# Reading a nanobody interface with a YlbF family regulator

The target was a YlbF family regulator from Thermoanaerobacteraceae: MSLVLAKALELGAALSKCEELREVREAERAMLEDPAARALIEEFQNCRQELEWARLQGMEPTAEQEEAFRSVRERMNANPHIIRFLEVQERFEKVLQQVNQIISHALYGGCGGGCAGCSGCEE

The starting binder was this nanobody (VHH): QLQLVESGGGLVQAGGSMRLSCAASILIRYMSMGWHRQAPGKQRELVAKISNGGTLYDDSVKGRFTISRDNTKNTVYLQMNSLKVEDTAVYYCAAQNDIRPDDKEYWGQGTQVTVSS

Predicted starting complex, target first:
């Protein structure tokens, strides 16, 4: 196994044990154990699918479909379990983004480096 | 950003098969995942989508392409069978949060699929 792959395995282990991921799993459990949150999530997904289905068939969504989607979005924004899950998910996404930024920096390095697709110093 | 990375593209003869993979560095369990394609000089178009409600396929690929996902590997696949020259395009993986009430979308950088006769 190469040194690079060995370090990648270590990174994976650290990510699997990080607090941000634990918080995601705990918030997910709390959200899915709340019947109100589950019902809202299902309703939101159904509304979104109806809007996507209409678009794929070259049709405009009805005013009723658009209002249903708007209404469910508002109610989801008021559910504390859904909001908590979205907040912790975003924090974990930032951890992954930071890991990607570290890798990119190492490969394409600071100002004047070989940054692919960039024409100047970004950071 | 490398949140979605496509692989598996390349050159294939008409009638052949190919499998595309999309490796994610975001959690895909709560995402609606899709494959889009863009042929030269054309608009990007949806090919297939997988979500909690099931799968959707563009009519031009129905019966030939299959989208699937493996949440344990955090990966989405597009199995493409009976390939036609018209399937030649850059294929993009896309994701949208299935439970987030906004429209934030994530896109890969694409993988080229070329079907020769």
């Amino acid at each position: 196994m190469s040194l690079v792959l060995a370090k990648a395995l270590e990174l994976g282990a650290a990510l699997s044990k990080c607090e941000e991921l634990r918080e995601v799993r705990e918030a997910e459990r709390a959200m899915l154990e709340d019947p109100a949150a589950r019902a809202l999530i299902e309703e939101f997904q159904n509304c979104r699918q109806e809007l996507e289905w209409a678009r794929l068939q070259g049709m405009e969504p009805t005013a009723e479909q658009e209002e249903a989607f708007r209404s469910v979005r508002e109610r989801m924004n008021a559910n504390p379990h859904i909001i908590r899950f979205l907040e912790v998910q975003e924090r974990f996404e930032k951890v992954l983004q930071q890991v990607n930024q570290i890798i990119s920096h190492a490969l394409y390095g600071g100002c004047g480096g070989g940054c692919a697709g960039c024409s100047g110093c970004e950071e | 950003q490398l949140q979605l990375v496509e692989s598996g593209g390349g050159l294939v003869q008409a009638g052949g098969s190919m499998r595309l993979s999309c490796a994610a560095s975001i959690l895909i369990r709560y995402m609606s995942m899709g494959w889009h394609r863009q042929a030269p000089g054309k608009q990007r178009e949806l090919v297939a989508k997988i979500s909690n409600g099931g799968t959707l396929y563009d009519d031009s690929v129905k019966g030939r392409f299959t989208i699937s996902r493996d949440n344990t590997k955090n990966t989405v696949y597009l199995q493409m069978n009976s390939l036609k020259v018209e399937d030649t395009a850059v294929y993009y993986c896309a994701a949208q949060n299935d439970i987030r009430p906004d429209d934030k979308e994530y896109w890969g950088q694409g993988t080229q699929v070329t079907v020769s006769s």

The site lay on the target's helices and mixed hydrophobic residues, such as I41, W53, F85 and L86, with charged ones, such as E28, R48, E52 and E93. The nanobody met it with its three loops, CDR1 to CDR3, and a few framework residues. Numbering runs sequentially along each chain and follows no antibody scheme. All structures and effects on binding described here were computed, not measured in a laboratory. Each round edited the incumbent, the best design so far, and was judged against it.

## CDR3 and CDR1 at target Q45 and E28

Round 1 made D98E in CDR3, where the aspartate rested against target Q45. The variant ranked higher and became the incumbent. E98 formed a hydrogen bond with Q45, perhaps because one extra methylene brought its carboxylate within reach in this version of the interface.

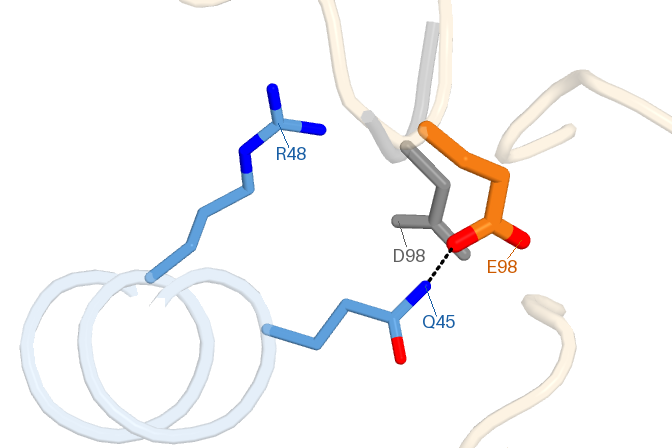
D98E beside target Q45 and R48, with the old side chain gray, the new one orange and target residues blue. Only one of the repeated predictions is pictured each time, with dashes for its possible hydrogen bonds; the text counts only contacts that most of the models share.

Round 2 combined Y30R/E98D. Y30 in CDR1 lay against target V24, E28, F85 and Q89 and hydrogen-bonded to E28, while E98 held its bond to target Q45. The pair underperformed in silico and was dropped. No reliable pose emerged, and this round alone could not separate the two edits.

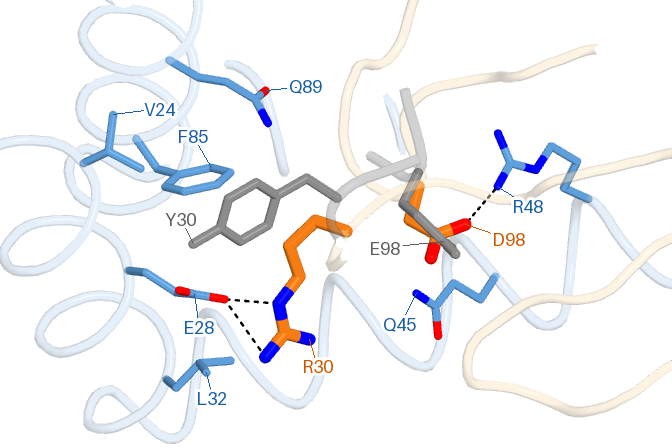
Y30R/E98D with target V24, E28, L32, Q45, R48, F85 and Q89.

Round 3 tested Y30R alone, replacing the same ring at target V24, E28, F85 and Q89. The modelled interaction got weaker, so the incumbent stayed. The binder's placement was again uncertain. Arginine looks like a natural partner for E28, but a flexible charged chain probably could not stand in for a broad aromatic face.

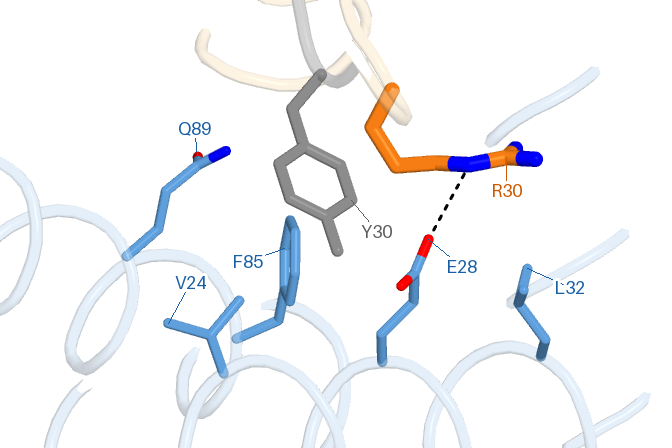
Y30R among target V24, E28, L32, F85 and Q89.

## CDR2 at target W53

Round 4 made L56I in CDR2, where the binder's leucine touched target W53 and the target's own L56. The ranking was essentially unchanged, and leucine was retained. I56 lay against target Q49 and W53, suggesting that another aliphatic side chain of the same size could do a similar job.

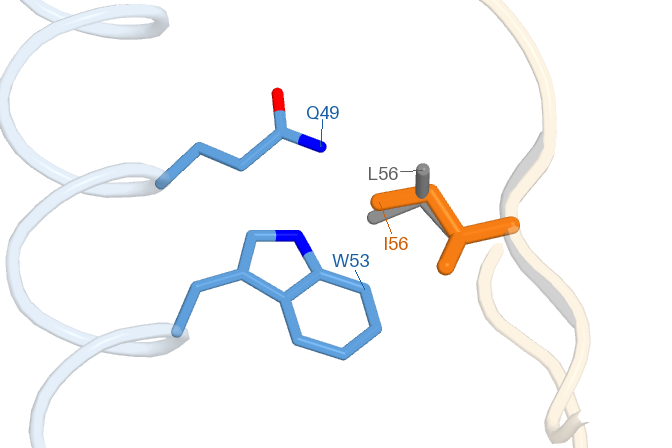
L56I near target Q49 and W53, with the old binder superimposed on the new pose.

## CDR1 and its neighbouring loops

Round 5 paired L27D/E98Y. Binder L27 had leaned on target F92, and E98 had hydrogen-bonded to target Q45. This variant ranked far lower and was discarded. It gave no trustworthy pose. A carboxylate beside phenylalanine could be costly, as could a bulky ring at position 98, but neither edit was tested alone.

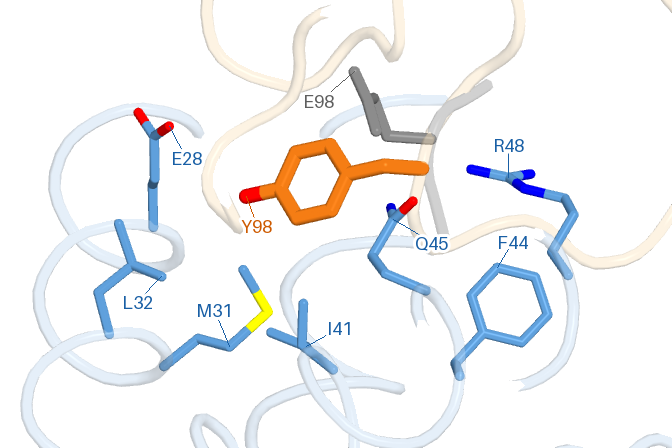
E98Y with target E28, M31, L32, I41, F44, Q45 and R48.

Round 6 introduced R29G at a CDR1 arginine that formed a salt bridge with target E28. The edit was expected to reduce affinity sharply, and R29 stayed. The new contacts could not be assigned with confidence. Glycine offers no charge to pair with E28 and may also have loosened the loop.

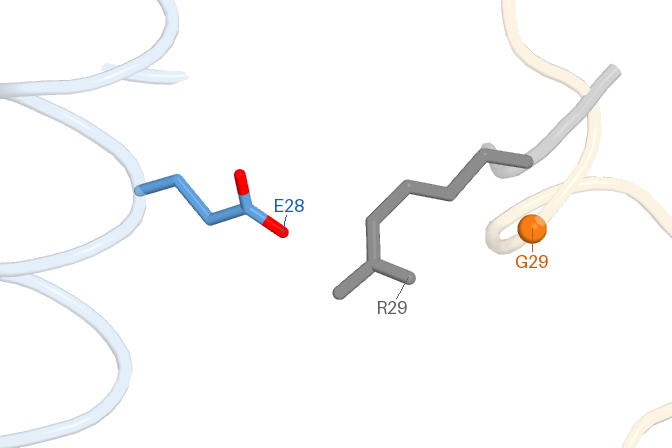
R29G beside target E28.

Round 7 made Y30V, changing the tyrosine that covered target V24, F85 and Q89 and bonded to E28. It underperformed badly in silico and was set aside. No dependable pose was found. Valine is hydrophobic but short and has no hydroxyl, so it probably could neither span this patch nor engage E28.

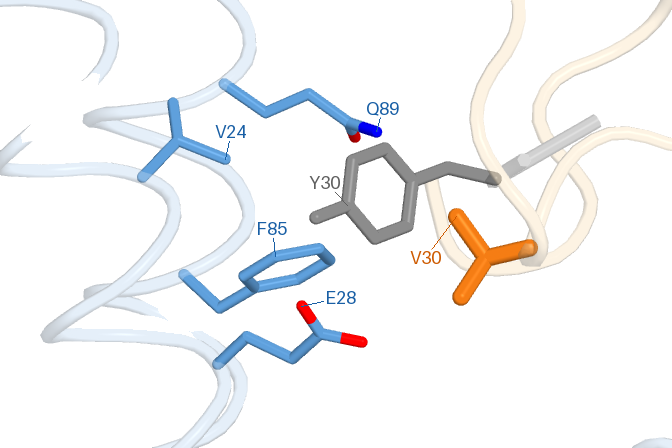
Y30V with target V24, E28, F85 and Q89, the variant superimposed on the earlier design's pose.

Round 8 brought M31Y/G53V. Binder M31 in CDR1 only grazed target E93, and G53 in CDR2 had no consistent partner. The modelled interaction got much stronger, and this variant became the incumbent. Y31 pressed against E93 and hydrogen-bonded to it, while V53 reached target Q45 and Q49. Elsewhere, binder L46 and L56 gained contact with target E52, binder K49 came near the like-charged target R48, and binder R100 lost a salt bridge to E93. Filling two underused positions plausibly explained the gain, though each edit's share remained unknown.

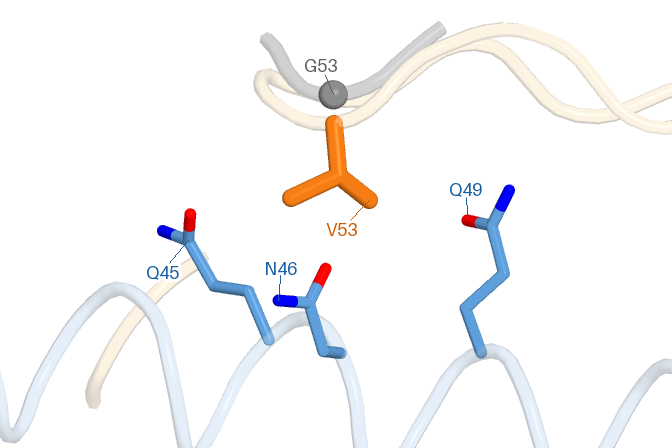
G53V with target Q45, N46 and Q49.

Round 9 tried Y30R/Y57L. Binder Y30 now touched target V24, E28 and F85, still bonding to E28, while Y57 in CDR2 merely brushed target L56. The variant ranked lower and was not kept. R30 made a salt bridge with E28 and touched F85 but not V24, and L57 had no stable contact. Binder R29 gained packing against E28, and binder S32 and N52 reached target Q45, but E98 lost a backbone hydrogen bond and a salt bridge to target R48. The result echoed round 3, although Y57L may have contributed.

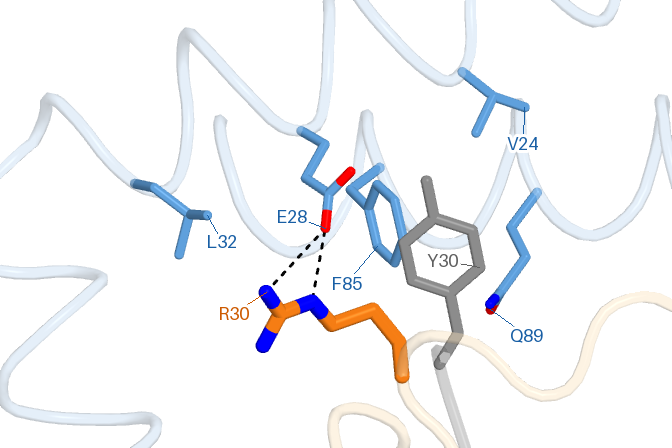
Y30R surrounded by target V24, E28, L32, F85 and Q89.

## CDR2 across target E52, W53 and L56

Round 10 made L56H, at a leucine that by then lay across target E52, W53 and L56. A large reduction in affinity was expected, and the incumbent stood. Histidine kept only the contact with target L56. Binder L46, K49 and V53 drew away from target E52, R48 and Q49 respectively, while binder R100 gained a backbone hydrogen bond to R48. The more polar ring apparently fitted poorly and unsettled its neighbours.

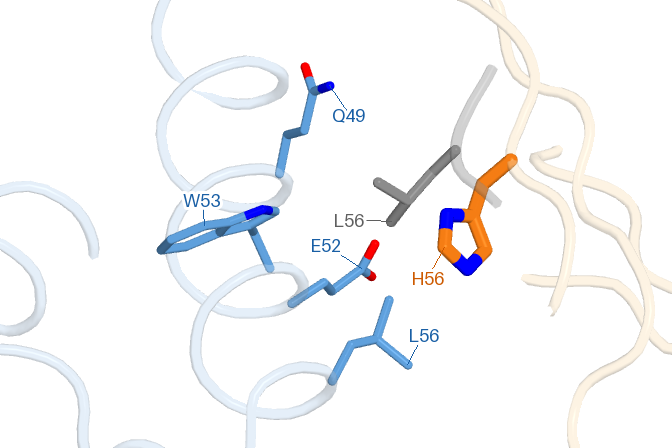
L56H facing target Q49, E52, W53 and L56.

Round 11 placed L56K against the same three target residues. It underperformed in silico, so leucine remained. K56 touched only target W53 and made no salt bridge with the nearby E52, and the surrounding contacts shifted as in round 10. Taken with isoleucine and histidine, this suggested a preference for an uncharged aliphatic side chain.

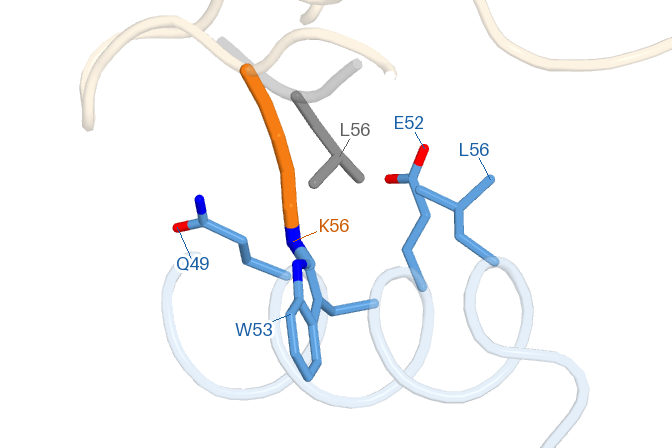
L56K facing target Q49, E52, W53 and L56.

## CDR3 at target R48 and L86

Round 12 made R100S in CDR3, where the arginine had only glancing contact with target F44, R48 and L86. The edit was expected to enhance affinity and was carried forward. S100 made a backbone hydrogen bond to R48, while binder E98 lost its backbone bond and salt bridge to that residue. A backbone bond from position 100 had also appeared in the two preceding, lower-ranked variants, so the likelier benefit was removing a bulky, poorly engaged positive charge near R48.

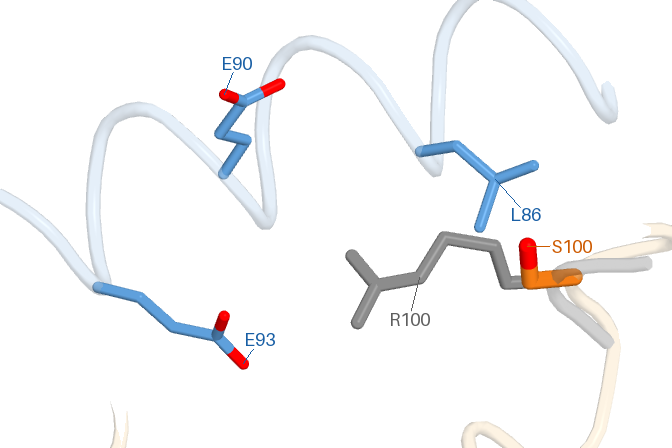
R100S with target L86, E90 and E93.

Round 13 followed with S100T, at the serine that shared that backbone bond with target R48. The two designs ranked about level, and serine stayed. T100 nestled against target I82 and L86, but binder Q1, Q96 and E98 lost hydrogen bonds to target Q97, R48 and Q45 respectively, and binder D102 approached the like-charged target E90. The extra packing may have been offset by these costs.

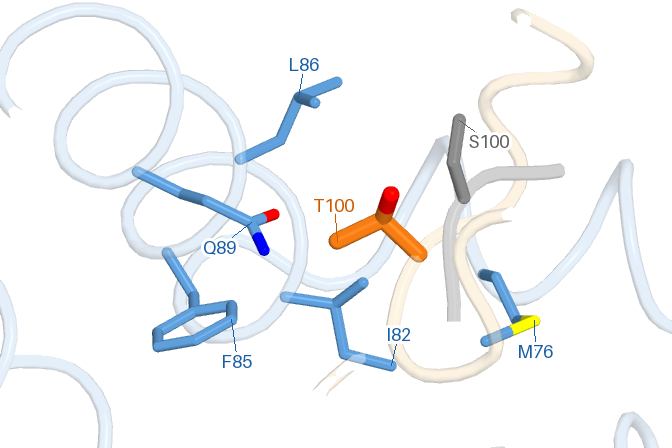
S100T among target M76, I82, F85, L86 and Q89.

## Around target E28, R48 and E52

Round 14 combined Y30F/Q96R. Binder Y30 touched target V24, E28 and F85 and bonded to E28, while Q96 in CDR3 lay against target R48 and hydrogen-bonded to it. The modelled interaction weakened, and neither edit was kept. F30 preserved the packing and added target Q89 but lacked the hydrogen bond. R96 gained a salt bridge to target E52 while sitting against the positive R48. The missing hydroxyl, the repulsion or both could have been responsible.

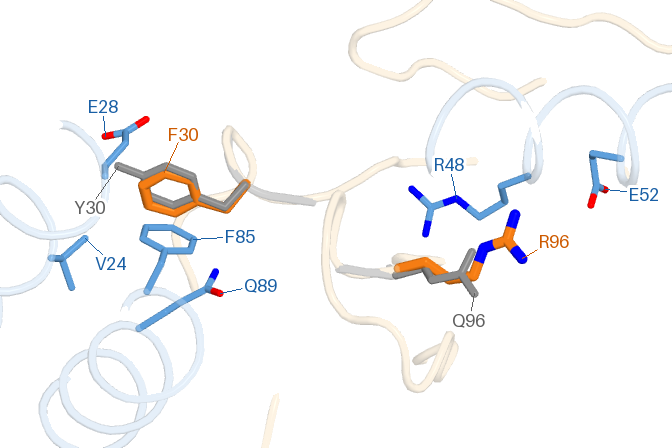
Y30F/Q96R with target V24, E28, R48, E52, F85 and Q89.

Round 15 made K49N in CDR2, where the lysine formed a salt bridge with target E52 and also sat close to target R48. The variant ranked lower, leaving the incumbent in place. N49 had no lasting contact, and binder Q1 and E98 lost backbone hydrogen bonds to target Q97 and Q45. The salt bridge was probably worth more than any relief from repulsion.

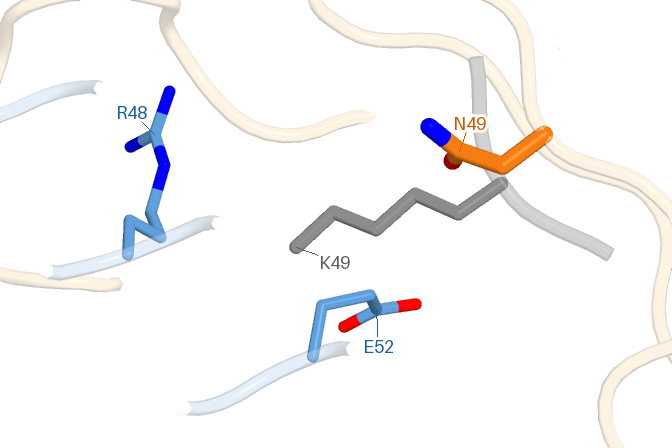
K49N near target R48 and E52.

Round 16 tested R29Y at the arginine paired with target E28. The modelled interaction became far weaker, and arginine was retained. Y29 scarcely reached E28, and binder E98 lost its backbone bond to target Q45. With tiny glycine and bulky tyrosine both faring poorly, the lost charge pair was the simplest explanation.

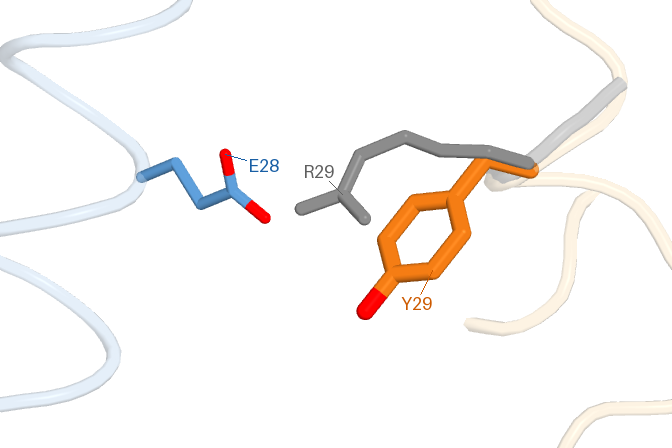
R29Y beside target E28.

Round 17 made E98D, where the glutamate held backbone and side-chain hydrogen bonds with target Q45. The variant outperformed the incumbent in silico and replaced it. D98 kept the backbone bond, rested against Q45 and formed a salt bridge with target R48. Binder S32 gained a hydrogen bond to R48 as binder Q96 lost one. This reversed round 1, suggesting that the preferred length of the acid depended on its surroundings, which had since changed at binder positions 31, 53 and 100.

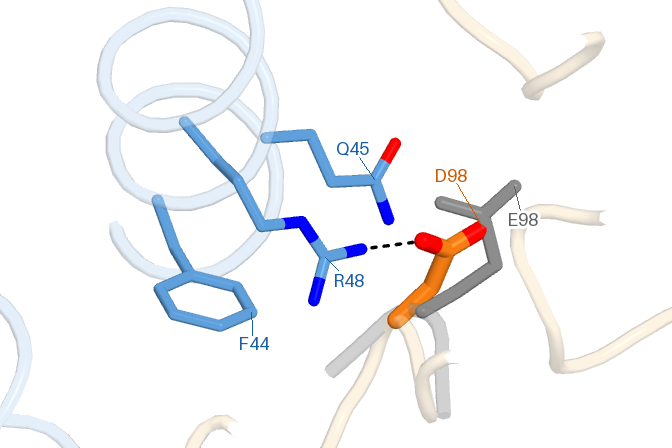
E98D with target F44, Q45 and R48.

## The whole interface

The best design overall came from round 17. It differed from the start by M31Y/G53V/R100S, ranked far higher and had a confidently predicted interface.

Its sequence was: QLQLVESGGGLVQAGGSMRLSCAASILIRYYSMGWHRQAPGKQRELVAKISNVGTLYDDSVKGRFTISRDNTKNTVYLQMNSLKVEDTAVYYCAAQNDISPDDKEYWGQGTQVTVSS

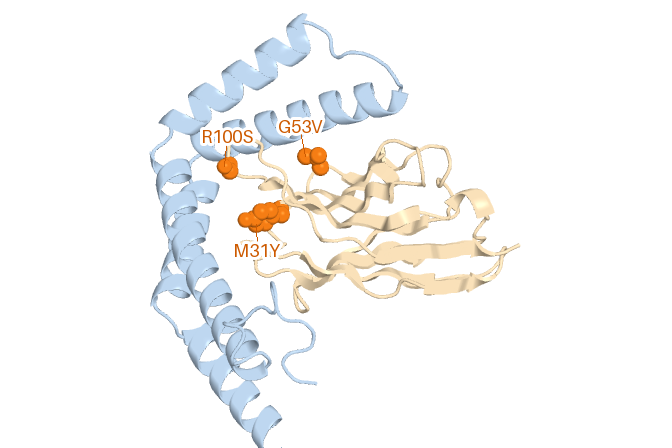
The final complex, with the target pale blue, the binder pale orange and side chains that differ from the start as orange spheres.

In CDR1, the predictions favored arginine at 29 and tyrosine at 30, which together gave target E28 a charge partner and a hydrogen bond while covering V24 and F85. In CDR2, they favored lysine at 49 for target E52, and leucine or isoleucine at 56 against target W53. Binder Y31 and V53 were favored as a pair, reaching target E93, Q45 and Q49.

In CDR3, the predictions favored an acid at 98, aspartate in the final setting, and a small neutral residue at 100. Binder I99 occupied the hydrophobic patch of target M31, I41, F85 and L86, flanked by N97 and P101 bonding to target Q89 and R73, although these three positions were never varied.

The changes to avoid, by the same predictions, were giving up the ring at binder position 30, removing the positive charge at 29 or 49, and putting a polar or charged side chain at 56. Arginine near target R48 also called for caution, since a new salt bridge did not by itself ensure a stronger modelled interaction.